Student: The target is a molybdenum cofactor biosynthesis protein from an unclassified Chloroflexota bacterium, and the binder is a 72-residue miniprotein.
Target sequence: MINLTASILTISDRSYAGTRPDSAGPKIIELLKTKNIAIINYAIVPDEIDLITKKLSEWINEGSSRIIFTTGGTGFAPRDNTPEATKLVIEKETPGISEYIRKKSAEITPHAILSRGISGISKTTLIINLPGSPKAACESIEFIINVLPHAVELIMEDSNSEKNH
Starting binder: MEEVKKEAKKALKLLRKNRKEFEKKKKKILKKLYKLLPDNSDAKENIKGFMNKEFDDGHYDQMEVILEQIIQ

The two are predicted to dock like this:
């Protein structure tokens, strides 16, 4: 069994300003710990594309996280730009993950189809956009958790192959 | 052990034991942690928004996560 490592990035103007606590990040971290996934980083950034990309790039280059989960900024609001920021840092899209999250979430509520969340690979890190509500974010993780060890294994096999040449 | 990790451990123990007592000492605790944390750390930025806020249960949950990250 592969021991997974994850970092959690909350995107929220209000949580960054401190006008509301971040409720999604702590719930995600609690869930991941019950799955024996080590938590590497936790941060909050405002709904600003350049700050989101800066933090994602920082963690990708650090190289300690196999997975980065983002929460927030995936809806239709004017400042919801997490997918756009994510596109700027990924090298390969992994649309099946986000499509499956949306499909399974839509079985719970039709509002799930309004999510613009994406996922992709940058270097050896898998980035997955989650919805901003604690409940929806945790449900999304549950839908995909069983494929994540294999996804990470595949990403790491490609990296090792390149280095051996 | 780093001084900031030692202070974060003390703060976390207090937070878990007695939220009311933590609240009384909160500003002093957070100010000290803020001073000790590196300028470019995620934990320092996470604390910045809490300095002058009254905490509800969500703030305490988030603070616990932040303190655990400092300790590790």
């Amino acid at each position: 069994m592969i021991n997974l490592t994850a970092s959690i990035l909350t995107i929220s103007d209000r949580s960054y300003a401190g006008t509301r606590p971040d409720s999604a990040g702590p719930k995600i971290i609690e869930l991941l710990k019950t799955k024996n996934i080590a938590i590497i980083n936790y941060a909050i950034v405002p709904d600003e594309i350049d700050l989101i990309t800066k933090k994602l790039s920082e963690w990708i280059n650090e190289g300690s996280s196999r997975i980065i989960f983002t929460t927030g900024g995936t809806g239709f609001a004017p400042r919801d730009n997490t997918p756009e920021a994510t596109k700027l840092v990924i090298e390969k899209e992994t649309p099946g993950i986000s499509e499956y999250i949306r499909k399974k979430s839509a079985e719970i509520t039709p509002h799930a189809i309004l999510s613009r969340g994406i996922s992709g690979i940058s270097k050896t890190t898998l980035i997955i956009n989650l919805p901003g509500s604690p409940k929806a974010a945790c449900e999304s993780i549950e839908f995909i958790i069983n494929v994540l060890p294999h996804a990470v294994e595949l990403i790491m096999e490609d990296s090792n192959s390149e280095k051996n040449h | 052990m780093e001084e900031v990790k030692k202070e974060a451990k003390k703060a976390l123990k207090l937070l878990r034991k007695n939220r009311k007592e933590f609240e009384k000492k909160k500003k002093k605790i957070l100010k000290k942690l803020y001073k000790l944390l590196p300028d470019n750390s995620d934990a320092k930025e996470n604390i910045k928004g809490f300095m002058n806020k009254e905490f509800d249960d969500g703030h305490y949950d988030q603070m616990e996560v932040i303190l655990e990250q400092i300790i590790q």

Tutor: Every structure here is computed, and every change in binding is a prediction, not a measurement.

Student: The first variant carries D42E, G58Y and H59W. In the template, helix 3's Asp42 forms a salt bridge with target Lys55 and a hydrogen bond with Trp59. On helix 4, Gly58 grazes Pro21 and His59 rests against it. What happens?

Tutor: It is predicted to bind much worse, so the template stays. The model finds no dependable placement, leaving no new contacts to compare. Two bulky aromatics side by side may crowd the spot near Pro21, but the three swaps can't be separated.

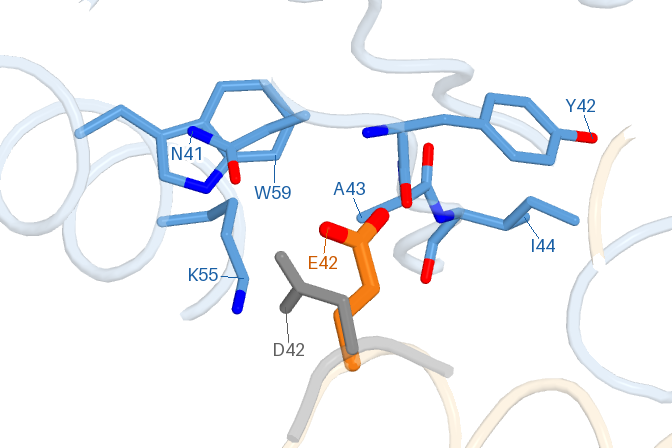
D42E near target Ala43, Lys55 and Trp59, with the old side chain gray, the new one orange and the target's residues blue. Here and below, any dashes link polar atoms that lie close in one sampled model; the description keeps to bonds found in a majority of the models.

Student: Next come D61I, Q69N and Q72I. Asp61 lightly touches target Pro26, Gln69 lightly touches Asn41 and Tyr42, and Gln72, at the chain's end, hydrogen-bonds to the backbone of Ile40.

Tutor: This variant, too, is predicted to bind much worse, again without a reliable pose. Ile72 has no side-chain group to replace Gln72's hydrogen bond, which may contribute. The template is unchanged.

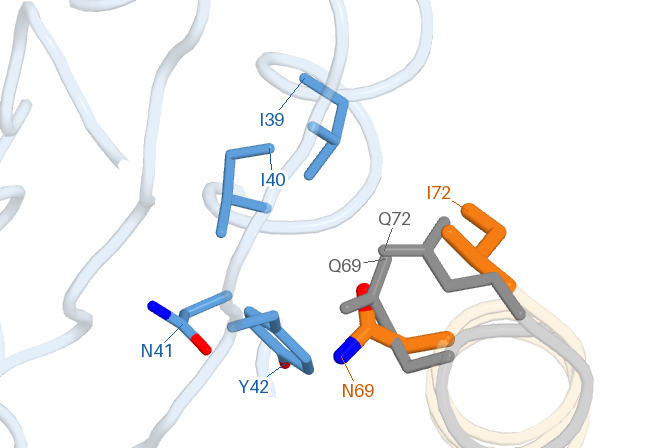
Q69N and Q72I beside target Ile39, Ile40, Asn41 and Tyr42.

Student: What about E45R, G49N and Q72R? Glu45, on helix 3, lies against target Tyr16 and hydrogen-bonds to it. Gly49 skims Ala17 and Gly18, and Gln72 holds the Ile40 backbone.

Tutor: Here the variant is predicted to bind better and becomes the template. Arg45 hydrogen-bonds to both the side chain and backbone of Tyr16. Arg72 keeps the Ile40 bond and adds one to Asn41, while Asn49 makes only light contacts. The pose also shifts, costing Asp42 its contacts with Ala43 and Trp59. The arginines' extra hydrogen bonds probably help, though no swap is tested alone.

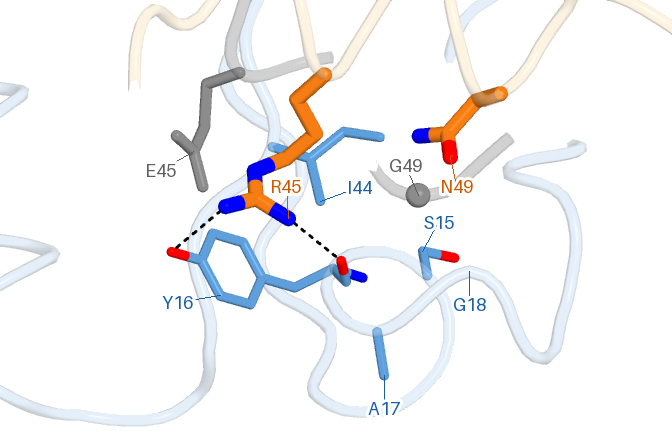
E45R and G49N near target Ser15, Tyr16, Gly18 and Ile44.

Student: Now a single swap, K53F. Lys53 sits in the loop between helices 3 and 4, against target Pro21.

Tutor: Worse binding is predicted, and the template stands. Phe53 touches the same proline, so the contacts don't explain the loss.

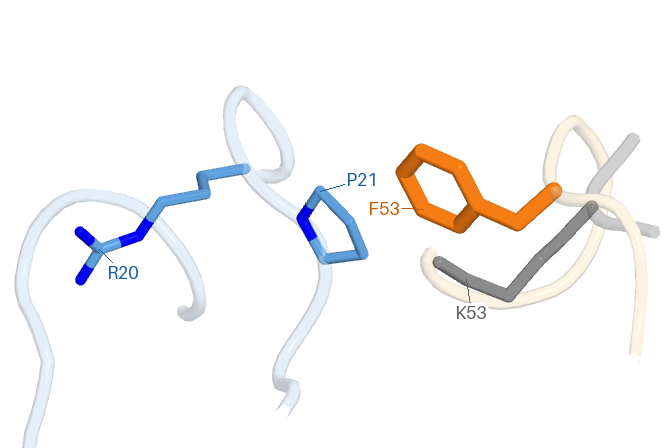
K53F beside target Arg20 and Pro21.

Student: Then N49D, Q62E and E68H together. Asn49 lightly touches Ser15, Gly18 and Ile44. Gln62, on helix 4, lies against Pro26, Ile29 and Tyr42 and hydrogen-bonds to Tyr42. Glu68 only skims Ile39.

Tutor: The prediction is much worse binding, so nothing carries forward. Glu62 keeps its old contacts but now sits close to target Asp22, and Asp49 comes near that residue as well. His68 has no lasting contact. Repulsion between negative charges is a likely cost.

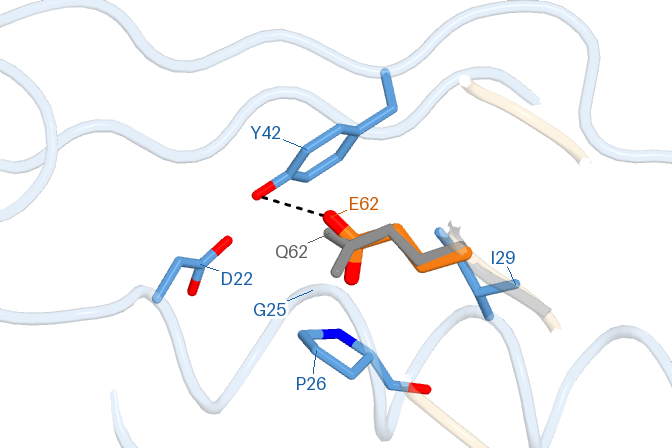
Q62E near target Asp22, Pro26, Ile29 and Tyr42.

Student: G58A is next, alone. Gly58, near the start of helix 4, now grazes Pro26 and Glu30.

Tutor: That one swap is predicted to bind much better, and it becomes the template. Ala58 rests against Pro21. The pose shifts: Asn49 gains a hydrogen bond to the Tyr16 backbone, while Arg45 loses its hydrogen bonds to Tyr16. Alanine generally favors a helix more than glycine does, which may steady this segment.

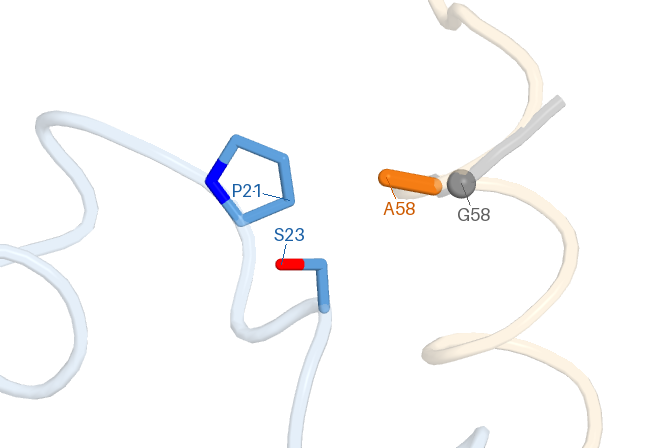
G58A near target Pro21 and Ser23, with the old binder laid onto the new pose.

Student: The following variant has D42E, Q69I and R72F. Asp42 pairs with Lys55. Gln69 hydrogen-bonds to the backbone of Ile40 and Tyr42, and Arg72 to that of Ile40.

Tutor: It is predicted to bind worse, and the template remains. Glu42 touches Ala43 but loses the salt bridge; Ile69 keeps only Tyr42, and Phe72 merely brushes Ile39. Losing so many polar contacts is a plausible cause, with the blame shared among three swaps.

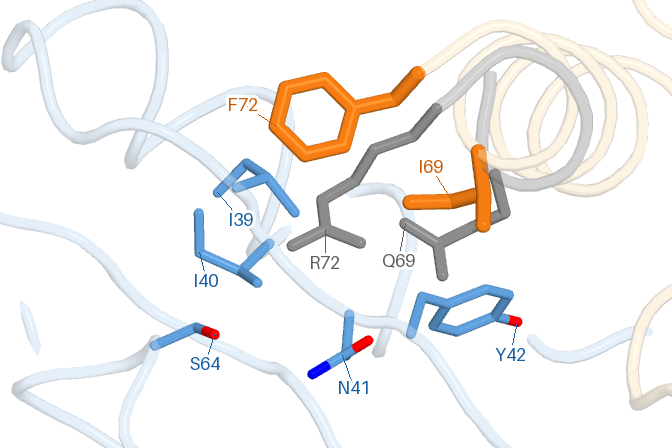
Q69I and R72F along target Ile39, Ile40, Asn41 and Tyr42.

Student: How do K9R, N49Q and D61A do? Lys9 has no steady contact, Asn49 hydrogen-bonds to the Tyr16 backbone and lies against Gly18, and Asp61 skims Pro26 and Lys27.

Tutor: Worse, according to the prediction, so the template holds. Gln49 reproduces Asn49's contacts, Ala61 still skims Pro26, and Arg9 touches nothing. Lys53 even gains a hydrogen bond to the Gly18 backbone. These contacts leave the result unexplained.

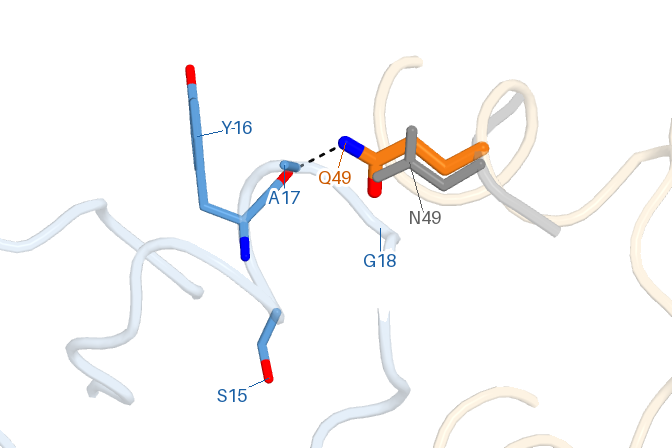
N49Q near target Ser15, Tyr16, Ala17 and Gly18.

Student: Now R45F, V65A and Q69R. Arg45 lies against Tyr16, Val65 against Pro26, Ile29 and Tyr42, and Gln69 makes its two backbone hydrogen bonds.

Tutor: Much worse binding is predicted, with no change of template. Phe45 still covers Tyr16, but Ala65 no longer reaches Ile29. Arg69 touches Ile39, Asn41 and Tyr42 without Gln69's hydrogen bonds, and Gln62 loses its own to Tyr42. The missing hydrogen bonds probably hurt, though which swap matters most is unclear.

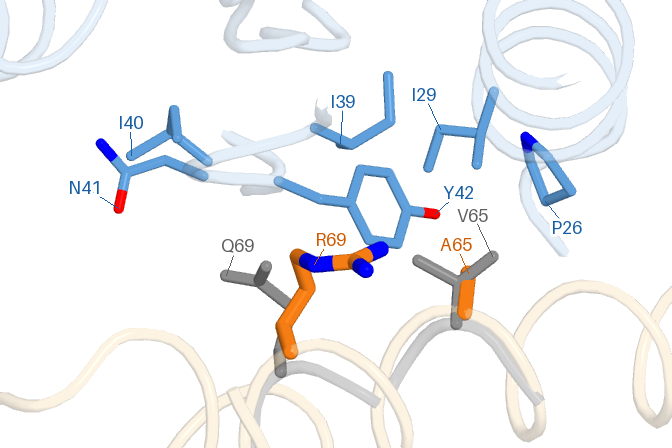
Q69R and V65A near target Pro26, Ile29, Ile40 and Tyr42.

Student: Back to the loop, with K53R alone. In this template Lys53 just touches Gly18 and Thr19.

Tutor: The variant is predicted to bind worse, and the template stays. Yet Arg53 reaches Pro21 and hydrogen-bonds to the Asp22 backbone. The pose shifts, and Asn49 loses its contacts with Tyr16 and Gly18. The contact changes don't clearly account for the drop.

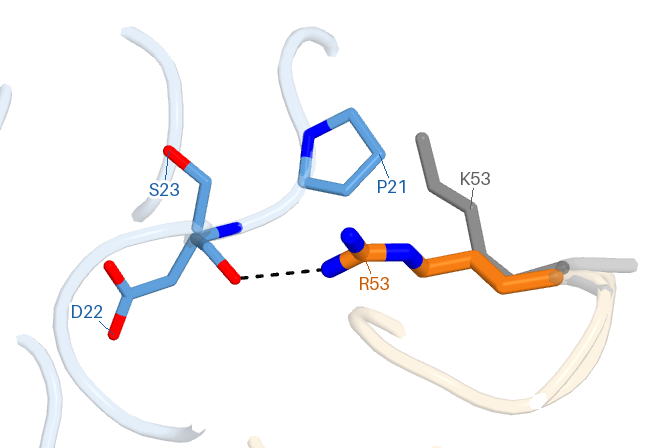
K53R near target Pro21 and Asp22, with the old binder laid onto the new pose.

Student: What if three negative charges arrive at once: R45E, F50D and K53E? Arg45 lies against Tyr16, Phe50 lightly touches Pro21, and Lys53 skims Gly18 and Thr19.

Tutor: Binding is predicted to be much worse, so the template is kept. Glu45 still meets Tyr16 and Glu53 meets Pro21, but Asp50 has no lasting contact. Putting a charge in place of a nonpolar ring is one likely cost; the variant can't rank the three.

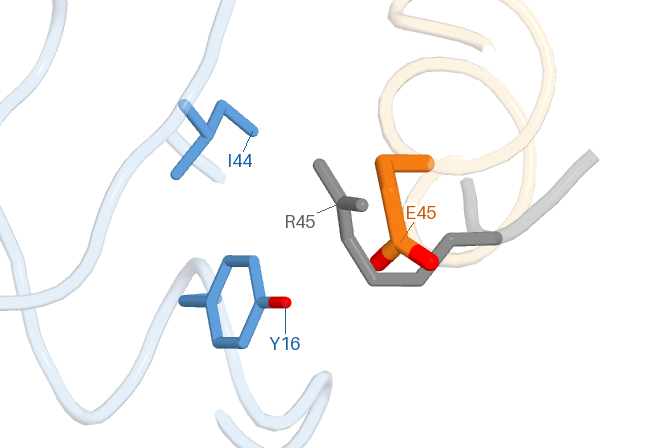
R45E near target Tyr16 and Ile44.

Student: K48Q comes by itself. Lys48, on helix 3, has no steady target contact.

Tutor: It is predicted to bind about equally well, and the template doesn't change. Gln48 touches nothing steadily either, which fits the flat result.

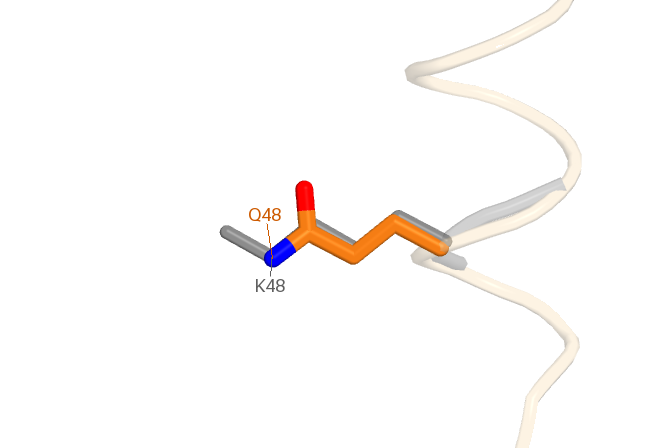
K48Q, with no target residue close enough to be drawn.

Student: And D61W, also alone? Asp61 skims Pro26 and Lys27.

Tutor: A much worse binder, by prediction; the template survives. Trp61 spreads over Glu30 and Lys33. A large, mostly nonpolar ring is probably a poor match for two charged side chains, despite the greater contact.

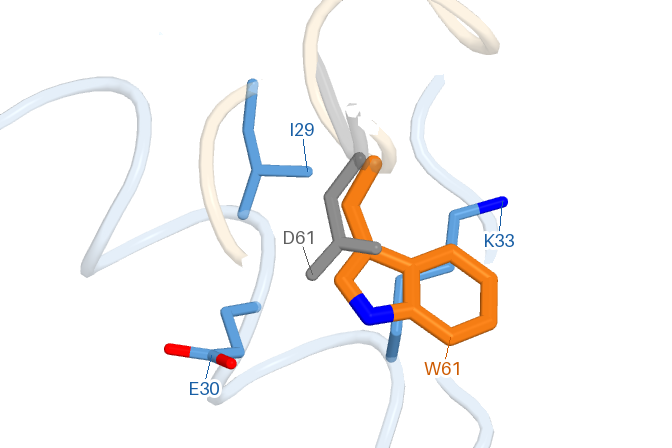
D61W near target Ile29, Glu30 and Lys33, with the old binder laid onto the new pose.

Student: F50Y adds just a hydroxyl group. Phe50 lightly touches Pro21.

Tutor: Even so, the variant is predicted to bind much worse, and the template stays put. Tyr50 touches Pro21, Asp22 and Pro26, and hydrogen-bonds to Tyr42 and the Asp22 backbone. The pose shifts as well. Those added contacts would suggest a gain, so they don't explain the loss.

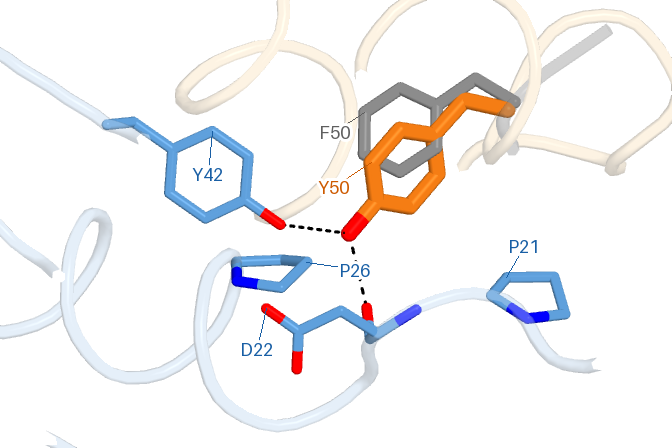
F50Y near target Pro21, Asp22, Pro26 and Tyr42, with the old binder laid onto the new pose.

Student: Next, Q62V, V65F and Q69M. Gln62 hydrogen-bonds to Tyr42 and the Asp22 backbone, Val65 lies against Pro26, Ile29 and Tyr42, and Gln69 bonds to the backbone of Ile40 and Tyr42.

Tutor: Once more the prediction is much worse binding, and the template is retained. Val62 and Phe65 make broad contacts, Phe65 reaching Ile39 through Tyr42, but Met69 only skims Ile40. Nonpolar side chains can't replace the glutamines' hydrogen bonds, a likely part of the cost.

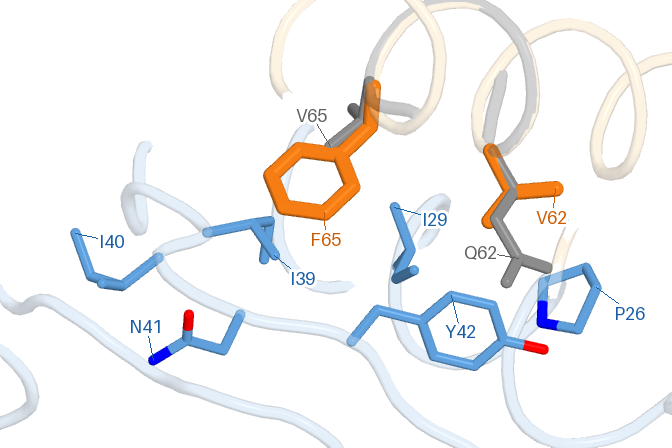
Q62V and V65F near target Pro26, Ile29, Ile39 and Tyr42, with the old binder laid onto the new pose.

Student: Then K25R, D61A and Q62A. Lys25, on helix 2, touches nothing steadily. Asp61 skims Pro26 and Lys27, and Gln62 has the hydrogen bonds just described.

Tutor: This variant is predicted to bind better and becomes the template. Ala61 rests against Glu30, and its backbone hydrogen-bonds to Lys33. Ala62 keeps Pro26 but gives up Gln62's hydrogen bonds; Arg25 stays clear of the target. The pose shifts, and Arg45 regains its bond to the Tyr16 backbone. Small side chains may let helix 4 settle better, but the swaps aren't separated.

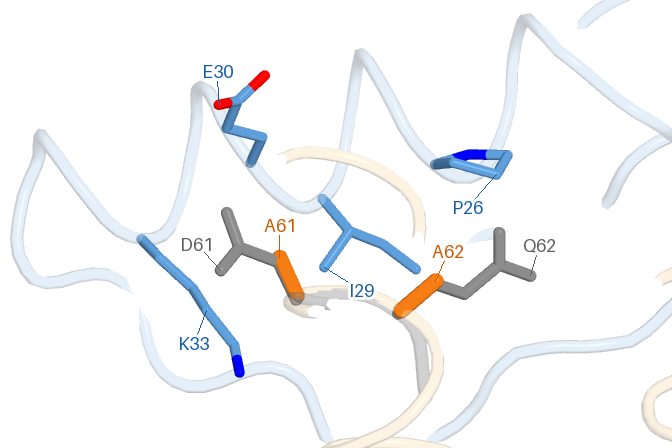
Q62A and D61A near target Pro26, Ile29, Glu30 and Lys33, with the old binder laid onto the new pose.

Student: What do K9R, K26R and M51Q do? None of the old residues has a steady target contact.

Tutor: The variant is predicted to bind about the same, leaving the template as it is. The new side chains don't make steady contacts either, consistent with positions away from the interface.

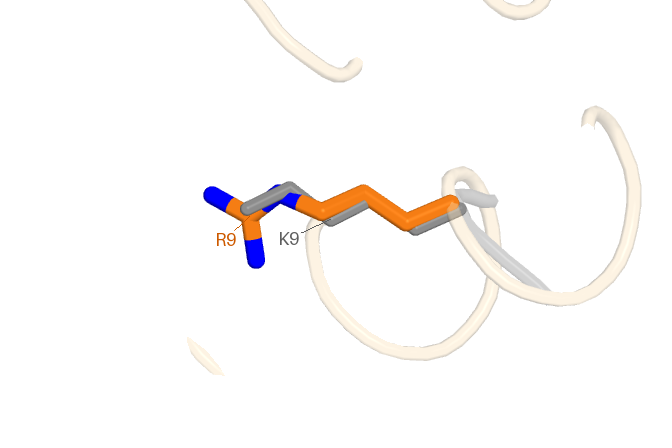
K9R, with no target residue close enough to be drawn.

Student: And A43V, K48Q and Y60F? Ala43 and Tyr60 have no steady contact, but Lys48 now hydrogen-bonds to the Ala17 backbone.

Tutor: Predicted binding is essentially unchanged, and the template is kept. None of the three new residues touches the target steadily. Losing Lys48's hydrogen bond seems to cost little, at least in this combination.

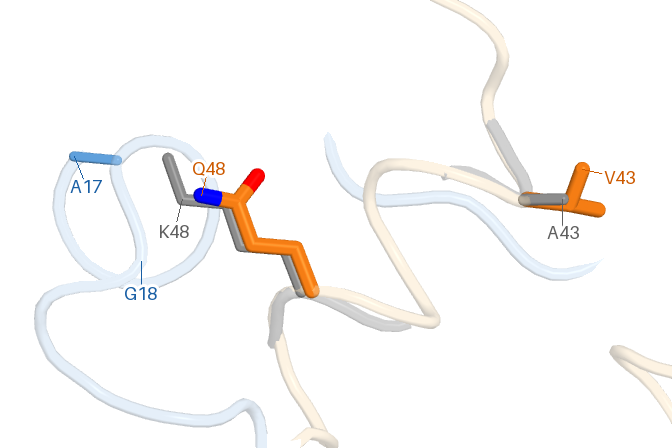
K48Q and A43V near target Ala17 and Gly18.

Student: Which sequence is the overall best?

Tutor: It is the template from the K25R, D61A and Q62A variant, predicted to bind much better than the start.
Final binder: MEEVKKEAKKALKLLRKNRKEFEKRKKKILKKLYKLLPDNSDAKRNIKNFMNKEFDDAHYAAMEVILEQIIR

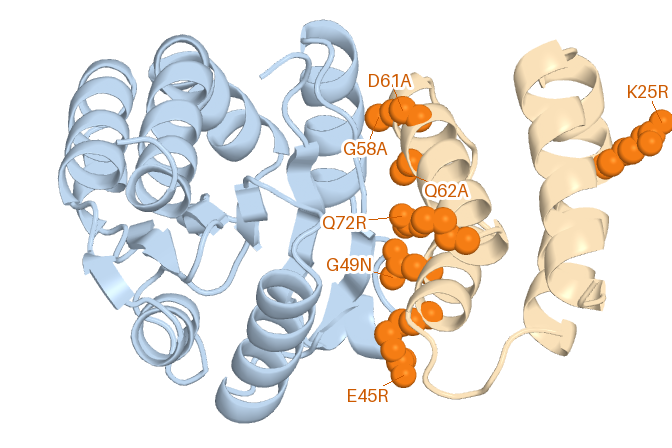
The whole final complex, target pale blue and binder pale orange, with side chains that differ from the start as orange spheres.

Student: So what does this target want from a binder?

Tutor: The predictions favor two helices, 3 and 4, and the loop joining them. On helix 3, they favor a short acid at 42 to pair with Lys55, arginine at 45 for Tyr16, and asparagine at 49; the evidence for all three comes from grouped swaps. Phenylalanine at 50 is better supported: adding only a hydroxyl is costly. In the loop, keep Lys53, since phenylalanine and arginine each do worse alone.

On helix 4, alanine at 58 has the clearest support, because it beats glycine by itself. Position 61 should avoid tryptophan. Alanine there appears in one losing group and one winning group, so its own effect is unsettled. Alanine at 62 also arrives in that winning group, while glutamate and valine appear in losing ones. Valine at 65 and glutamine at 69 look worth keeping, the latter for hydrogen bonds along the strand around Tyr42. Arginine at 72 suits the Ile40 backbone, though that too rests on groups.

Avoid extra negative charge near Asp22 and bulky side chains facing Glu30 and Lys33. Position 48 tolerates glutamine. And don't count contacts alone: Y50 and R53 both gain them and are still predicted to bind worse.